# Side chain swaps in a minibinder against a response regulatory domain

The target is a response regulatory domain-containing protein from Bacteroidales.

Target sequence: MEAAPNWSGKIILVVEDDKFTSFIIQNFLQKTQATIYSASNGEQAVELALKHQPDVILMDIKMPGISGIEATQRIREYMPNTIIIAQTAFVSETDKANAINAGCNEFITKPLSSEKVLGTIARYL

Starting binder sequence: MSSEEEEFRRAFDASIDQYDKELREEYKEEGFSEEEIRRKIDKFRKQFYKVFEELLEDMEEREQ

In silico complex, binder last:
């Protein structure tokens, strides 16, 4: 088994309203030494992004309240270069277009294996 | 241990059931037939179980 990447000094924000999915993602990131923040809704995602200036945001686009699309738009008003990776269980062409137009760098599908999480993030770190 | 394992399984069950519900809503809005929706949901559930197995293996490995 290849060793996990070393992202010491990097900050990753996980935005996910489903607690189990959030736990899965954080578990896969645990070996990387990255500093991990977790948000369970779009408002919290914006707050933590602005406060902590993460290097990468894993953004669930389908959330109650403000969506990941709106959260992305708000974050982009202040952070034009932060890497934002959209995640969703349902993939429609409309959602892809909305995510890209809002400023997401990439779009991945749930469920998220360690290979998807680590492999996708590694392209930007 | 048994209490923690039971809580973990409940979290998995709740999570997959919620995705199931949300995906069915989305597929209905897109106009997929009930049979197509059932097949898509079955595929999603199988994939989610595989991720759950990966998680369990990671947790077991760390305990060694």
């Amino acid at each position: 088994m290849e060793a996990a990447p070393n992202w010491s000094g990097k900050i990753i924000l996980v935005v996910e309203d489903d607690k189990f999915t959030s736990f899965i993602i954080q578990n896969f990131l645990q070996k990387t030494q990255a500093t991990i923040y977790s948000a369970s809704n779009g408002e919290q995602a914006v707050e933590l992004a602005l406060k902590h200036q993460p290097d990468v945001i894993l953004m669930d686009i389908k959330m109650p309240g403000i969506s990941g699309i709106e959260a992305t738009q708000r974050i982009r008003e202040y952070m034009p270069n932060t890497i934002i990776i959209a995640q969703t269980a349902f993939v429609s062409e409309t959602d892809k277009a909305n995510a890209i137009n809002a400023g997401c760098n990439e779009f991945i599908t749930k469920p998220l294996s360690s290979e998807k999480v680590l492999g996708t993030i590694a392209r930007y770190l | 241990m048994s209490s923690e394992e039971e809580e973990f399984r409940r979290a998995f069950d709740a999570s997959i059931d919620q995705y199931d519900k949300e995906l069915r809503e989305e597929y209905k809005e897109e106009g997929f037939s009930e049979e197509e929706i059932r097949r898509k949901i079955d595929k999603f559930r199988k994939q989610f179980y595989k991720v759950f197995e990966e998680l369990l293996e990671d947790m077991e490995e760390r305990e060694q």

Every structure and effect on binding described here is a computed prediction, plausible but not measured.

## 1. R62->T

Binder R62, in helix 2, hydrogen-bonds to target N27. Swapping it for threonine is predicted to be deleterious, so the starting design stays. T62 makes no steady contact, probably because it is too short to reach the target.

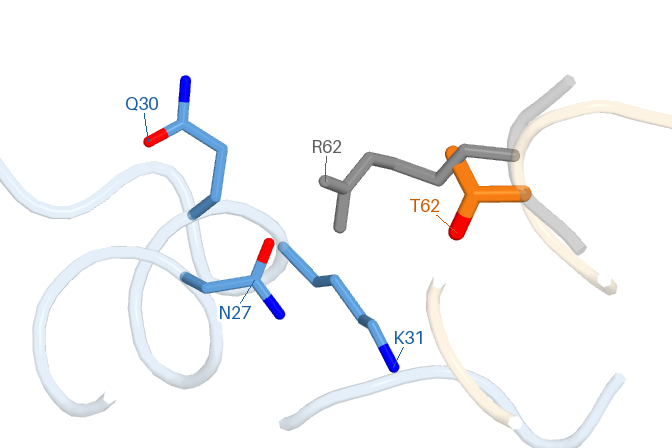
R62->T near target N27, Q30 and K31, with the old side chain gray, the new one orange and target residues blue. Throughout, dashed lines are the polar contacts of just the one model drawn; a bond that most other predictions lack is treated as absent in the text.

## 2. F8->L

In helix 1, binder F8 rests against target F20 and F23. Leucine is predicted to be beneficial, and this mutant becomes the best design so far. L8 keeps both partners, although binder A11 loosens its contact with F20. A smaller, more adaptable hydrophobic side chain may fit these rings better than another ring does.

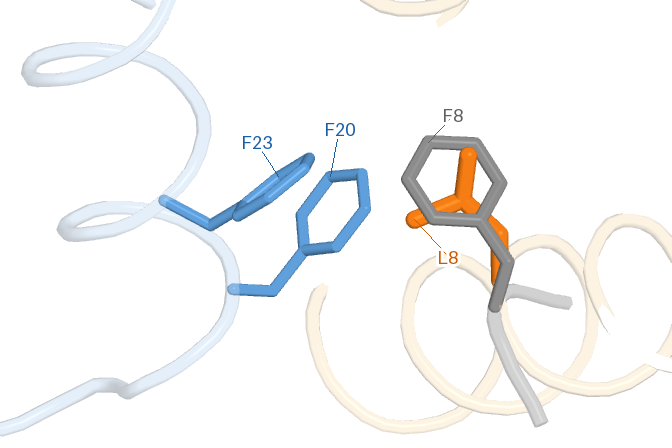
F8->L beside target F20 and F23.

## 3. A11->L + Q18->R + E26->F + L55->V

In helix 1, A11 grazes target F20, Q18 has no steady partner, and E26 lies against target F90 while forming a salt bridge with target K62. In helix 2, L55 touches target F20, F23 and N27.

Together the swaps are predicted to be beneficial, and all are kept. L11 reaches target K19 and F20, and R18 forms salt bridges with target D17 and D18. F26 trades the old salt bridge for contact along the target's F90, V91 and S92 loop, while V55 settles against target F23, I24 and F28. Added nonpolar contact and complementary charge could both help, but no single swap can be credited.

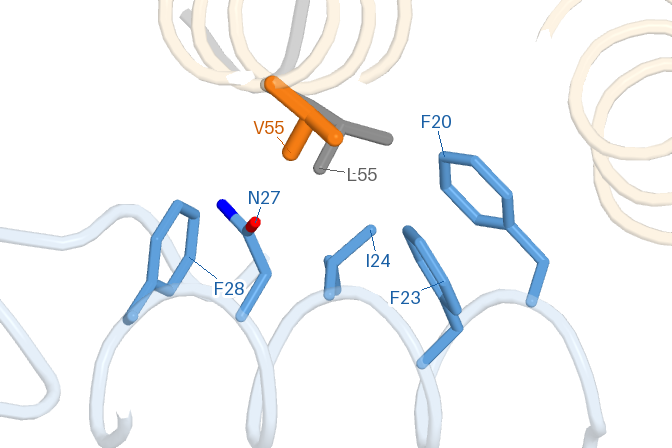
L55->V among target F20, F23, I24, N27 and F28.

## 4. E30->K + V51->I + R62->M

Binder E30 skims target S92, V51 sits against target L112 and S113, and R62 touches target Q30 while hydrogen-bonding to N27. The predicted effect is neutral, and the swaps are not kept.

K30 remains marginal, I51 adds target P111, and M62 lies along target Q30 and K31. Binder E54 loses its contact with target F28 and its hydrogen bond to S114, so gains and losses may cancel. Methionine's length may also let it stand in for arginine where threonine cannot.

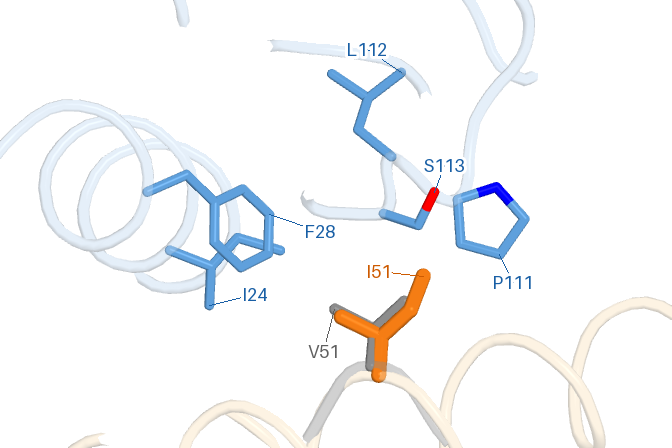
V51->I with target I24, F28, P111, L112 and S113.

## 5. L11->F + R18->G + D58->T

Binder L11 contacts target K19 and F20, R18 pairs with target D17 and D18, and D58 in helix 2 hydrogen-bonds to target N27. This mutant is predicted to be strongly deleterious and is dropped.

F11 keeps the same partners, but G18 loses the salt bridges and T58 only brushes N27. The lost polar interactions are a likely cause, and glycine may also destabilize helix 1.

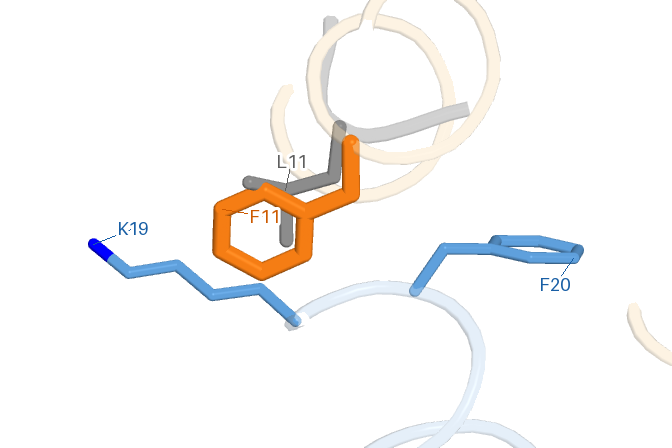
L11->F beside target K19 and F20.

## 6. R18->E + Y19->F + E22->P

Along helix 1, R18 pairs with target D17 and D18, and E22 touches target F90. Y19 contacts target A89, F90 and K110, hydrogen-bonding to the last. The combination is predicted to be strongly deleterious and is set aside.

E18 puts a negative charge near target D18, and F19 loses both the hydrogen bond and the F90 contact. P22 still touches F90, but proline tends to disrupt helices. Any of these could contribute.

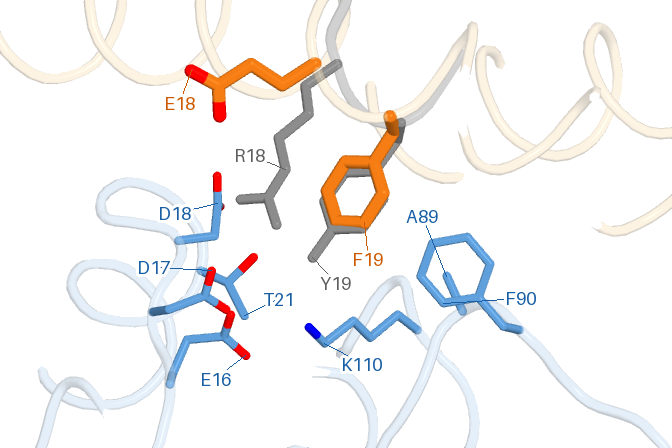
Y19->F and R18->E near target D17, D18, A89, F90 and K110.

## 7. L11->I + F44->M + V55->A

Binder L11 meets target K19 and F20. In helix 2, F44 lies against target A89 and P111, and V55 against target F23, I24 and F28. These swaps are predicted to be highly deleterious, so none is retained.

I11 keeps its partners, but M44 has no steady contact and A55 only grazes target I24 and N27. Thinner hydrophobic packing along helix 2 probably explains much of the loss.

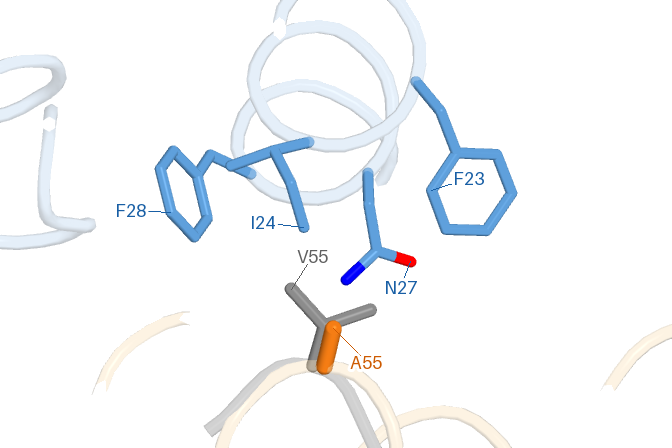
V55->A facing target F23, I24, N27 and F28.

## 8. Q47->E + F48->L + F52->Y

In helix 2, Q47 touches target P111, F48 spans target F20 and P111, and F52 meets F20. The mutant is predicted to be beneficial and becomes the best design so far.

Each new side chain keeps the old partners, so the direct contacts do not explain the gain. Elsewhere, binder V51 gains target I24 and binder M59 gains target F23, while binder Y19 packs less closely with target K110. Less bulk at position 48 may let helix 2 settle differently, though that swap is not tested alone.

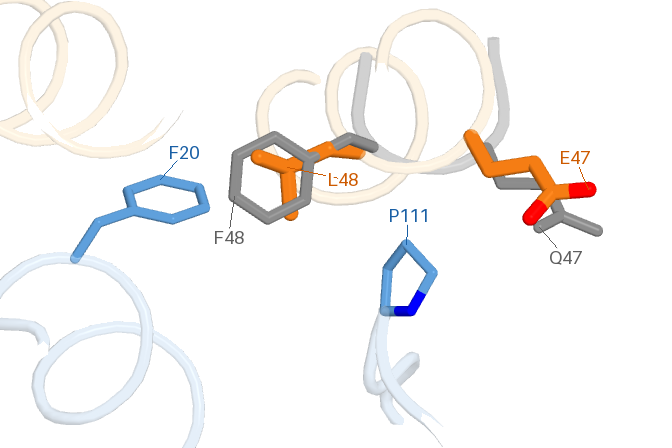
F48->L and Q47->E with target F20 and P111.

## 9. L8->Y + L23->F + R62->Y

Binder L8 contacts target F20 and F23, L23 in helix 1 contacts target A89 and F90, and R62 hydrogen-bonds to target N27. Making all three aromatic is predicted to be deleterious, and the mutant is dropped.

The new rings at 8 and 23 keep their partners, but Y62 loses the hydrogen bond and merely skims target Q30. This fits the single swaps, which suggest a cost for a ring at 8 and for lost contact at 62.

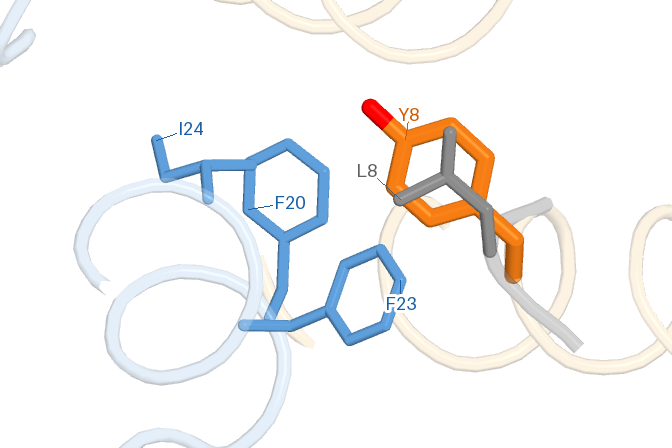
L8->Y near target F20, F23 and I24.

## 10. F26->M + L48->A + Y52->N + R62->N

Binder F26 covers target F90 and V91, L48 spans target F20 and P111, Y52 touches F20, and R62 hydrogen-bonds to target N27. The predicted effect is strongly deleterious, and nothing carries forward.

M26 retains only F90, A48 retains only P111, and both asparagines make just glancing contact. Binder L8 also loses target F20 and F23. Binder Y19 gains hydrogen bonds to target E16 and T21, but these apparently cannot offset the losses, notably around F20.

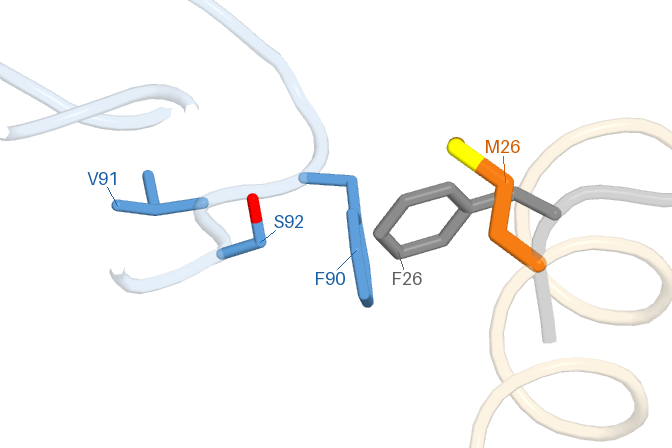
F26->M beside target F90, V91 and S92.

## 11. V51->I

Binder V51 now touches target I24, F28, L112 and S113. On its own, isoleucine is predicted to be neutral, so valine stays. I51 exchanges F28 for target P111, and binder E54 also loses F28. The extra carbon seems to redistribute the packing without improving it.

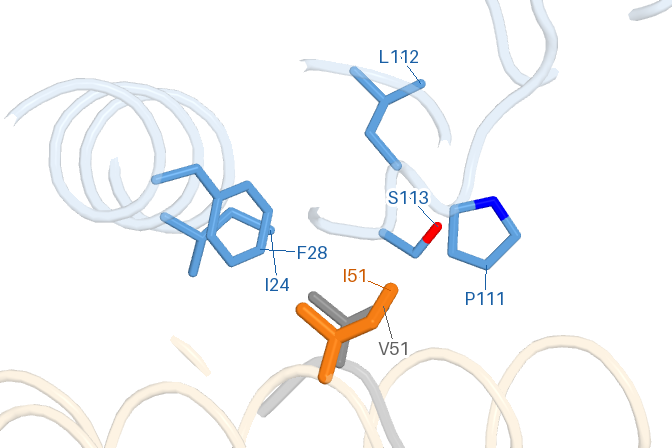
V51->I among target I24, F28, P111, L112 and S113.

## 12. L11->K + F12->Y + E47->T + E61->A

Binder L11 lies across target K19, F20 and F23, and its neighbor F12 also meets F20. E47 touches target P111, and E61 brushes target M1. This set is predicted to be highly deleterious and is discarded.

Y12 adds target I24, T47 keeps P111, and A61 gives up only a faint contact. K11, however, retains just a trace of contact with F20. It is the likeliest culprit, since lysine brings positive charge to a hydrophobic patch beside target K19.

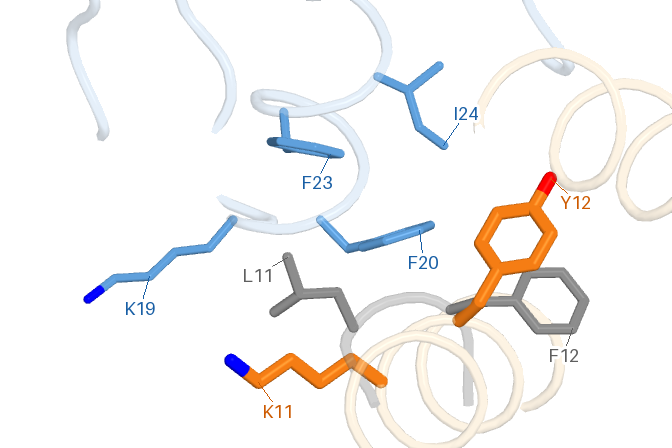
L11->K and F12->Y near target K19, F20, F23 and I24.

## 13. L11->V + L23->F + F44->L

Binder L11 covers target K19, F20 and F23, L23 meets target A89 and F90, and F44 contacts target A89, K110 and P111. The mutant is predicted to be strongly deleterious and is not kept.

V11 no longer reaches target F23, and L44 holds only P111. The new ring at 23 contacts K110 in place of F90, while binder Y19 loses A89, F90 and its hydrogen bond to K110. That ring may crowd Y19, compounding the effect of smaller side chains at 11 and 44.

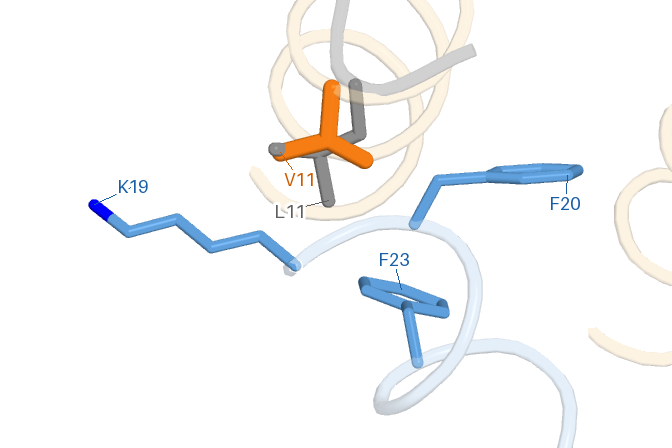
L11->V facing target K19, F20 and F23.

## 14. E22->M + F44->Y + E61->D

Binder E22 touches target F90, F44 rests on target A89, K110 and P111, and E61 grazes target M1. These swaps are predicted to be neutral, leaving the best design so far unchanged.

M22 keeps F90, Y44 keeps K110 and P111, and D61 has no steady partner. Compared with the methionine and leucine mutants, this suggests that a ring suits position 44, although each comes with other swaps.

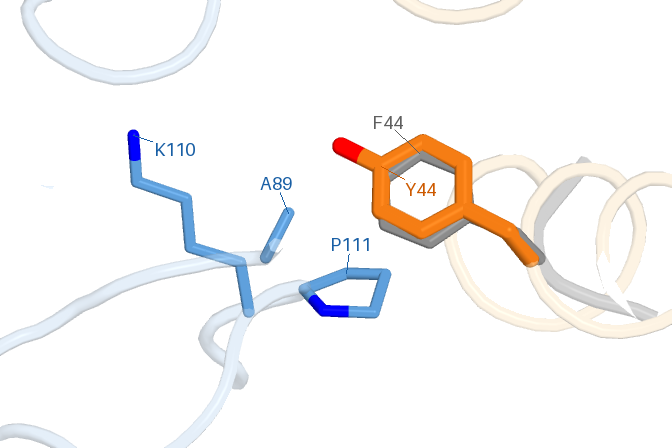
F44->Y with target A89, K110 and P111.

## 15. L8->M + R18->E + F26->W

Binder L8 meets target F20 and F23, R18 pairs with target D17 and D18, and F26 covers target F90 and V91. A strongly deleterious effect is predicted, and the swaps are dropped.

M8 keeps its partners, W26 exchanges V91 for target S92, and E18 has no steady contact. Every mutant that removes R18 fares much worse, which points toward the lost salt bridges without isolating them.

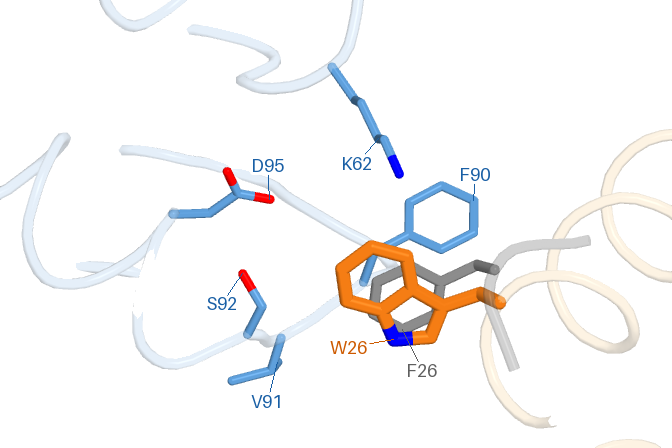
F26->W near target K62, F90, V91, S92 and D95.

## 16. L48->Q + M59->V

In helix 2, L48 spans target F20 and P111, and M59 touches target F23. The pair is predicted to be beneficial, giving a new best design so far.

Both new side chains keep the same partners, and binder V51 loses target F28, so the contacts offer no clear explanation. Position 48 seems to accept a polar side chain long enough to reach both partners.

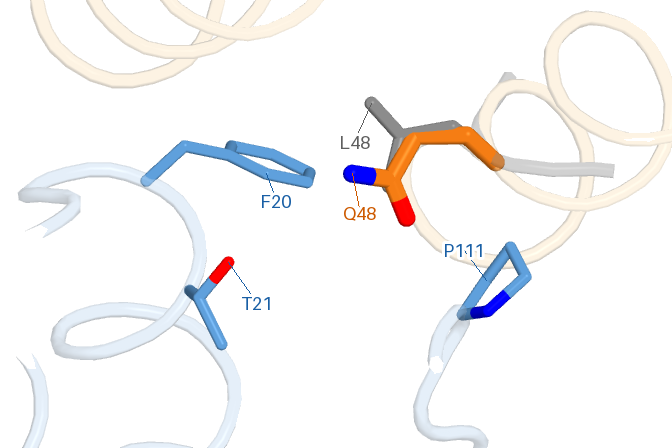
L48->Q beside target F20, T21 and P111.

## 17. E4->Q + F26->G + Y52->I

Binder E4, early in helix 1, touches target F23. F26 covers target F90 and V91, and Y52 meets target F20. This mutant is predicted to be deleterious and is set aside.

I52 keeps F20, but Q4 and G26 make only faint contact. Binder Y19 and E22 also lose F90, although binder Y27 gains it. Reduced coverage of that loop is a plausible cause, along with glycine's poor helix propensity.

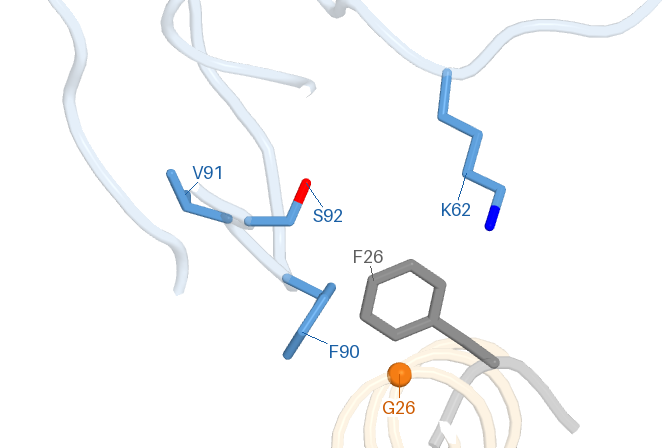
F26->G near target K62, F90, V91 and S92.

## 18. L8->E + L11->A + Y19->W + F26->K

Binder L8 and L11 both cover target F20 and F23. Y19 touches target D18, A89 and F90 and hydrogen-bonds to target K110, while F26 lies on target F90 and V91. The swaps are predicted to be strongly deleterious and are not kept.

The binder cannot be placed reliably on the target, so its new contacts are unknown. Replacing hydrophobic side chains with charged or small ones, while enlarging position 19, probably disrupts much of helix 1's binding face.

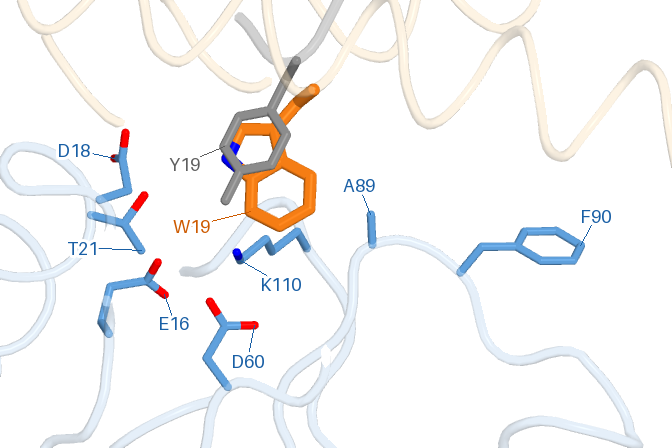
Y19->W near target E16, D18, T21, A89, F90 and K110.

## The final design and what the target favors

The best design overall is mutant 16, predicted to be far better than the start. It carries F8->L + A11->L + Q18->R + E26->F + Q47->E + F48->Q + F52->Y + L55->V + M59->V.

Final binder sequence: MSSEEEELRRLFDASIDRYDKELREFYKEEGFSEEEIRRKIDKFRKEQYKVYEEVLEDVEEREQ

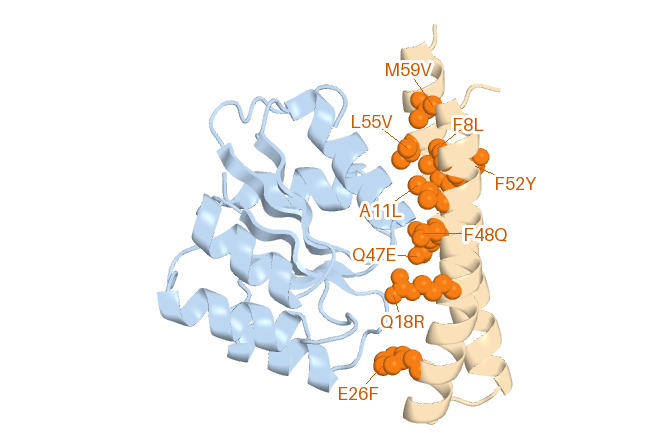
The final complex, with the target pale blue, the binder pale orange and side chains that differ from the start as orange spheres.

The predictions favor hydrophobic coverage of the target helix bearing F20, F23, I24 and F28. The binder supplies this with leucines at 8 and 11, rings at 12 and 52, and valines at 51, 55 and 59, with isoleucine equally acceptable at 51. Against the target loops around F90 and P111, they favor leucine at 23, rings at 26 and 44, and a medium-length side chain at 48.

The favored polar contacts come from arginine at 18, facing target D17 and D18, and tyrosine at 19, hydrogen-bonding to target K110. A long, flexible side chain suits position 62. Binder S15, E54 and D58 add modelled hydrogen bonds to target D18, S114 and N27, respectively.

The predictions disfavor negative charge at binder position 18, rings at 8, charge at 8 or 11, very small side chains at 26, 48 or 55, and glycine or proline within helix 1. Because most swaps come in groups, these preferences are largely inferences, firmest at positions 8, 51 and 62, where a swap is tested alone.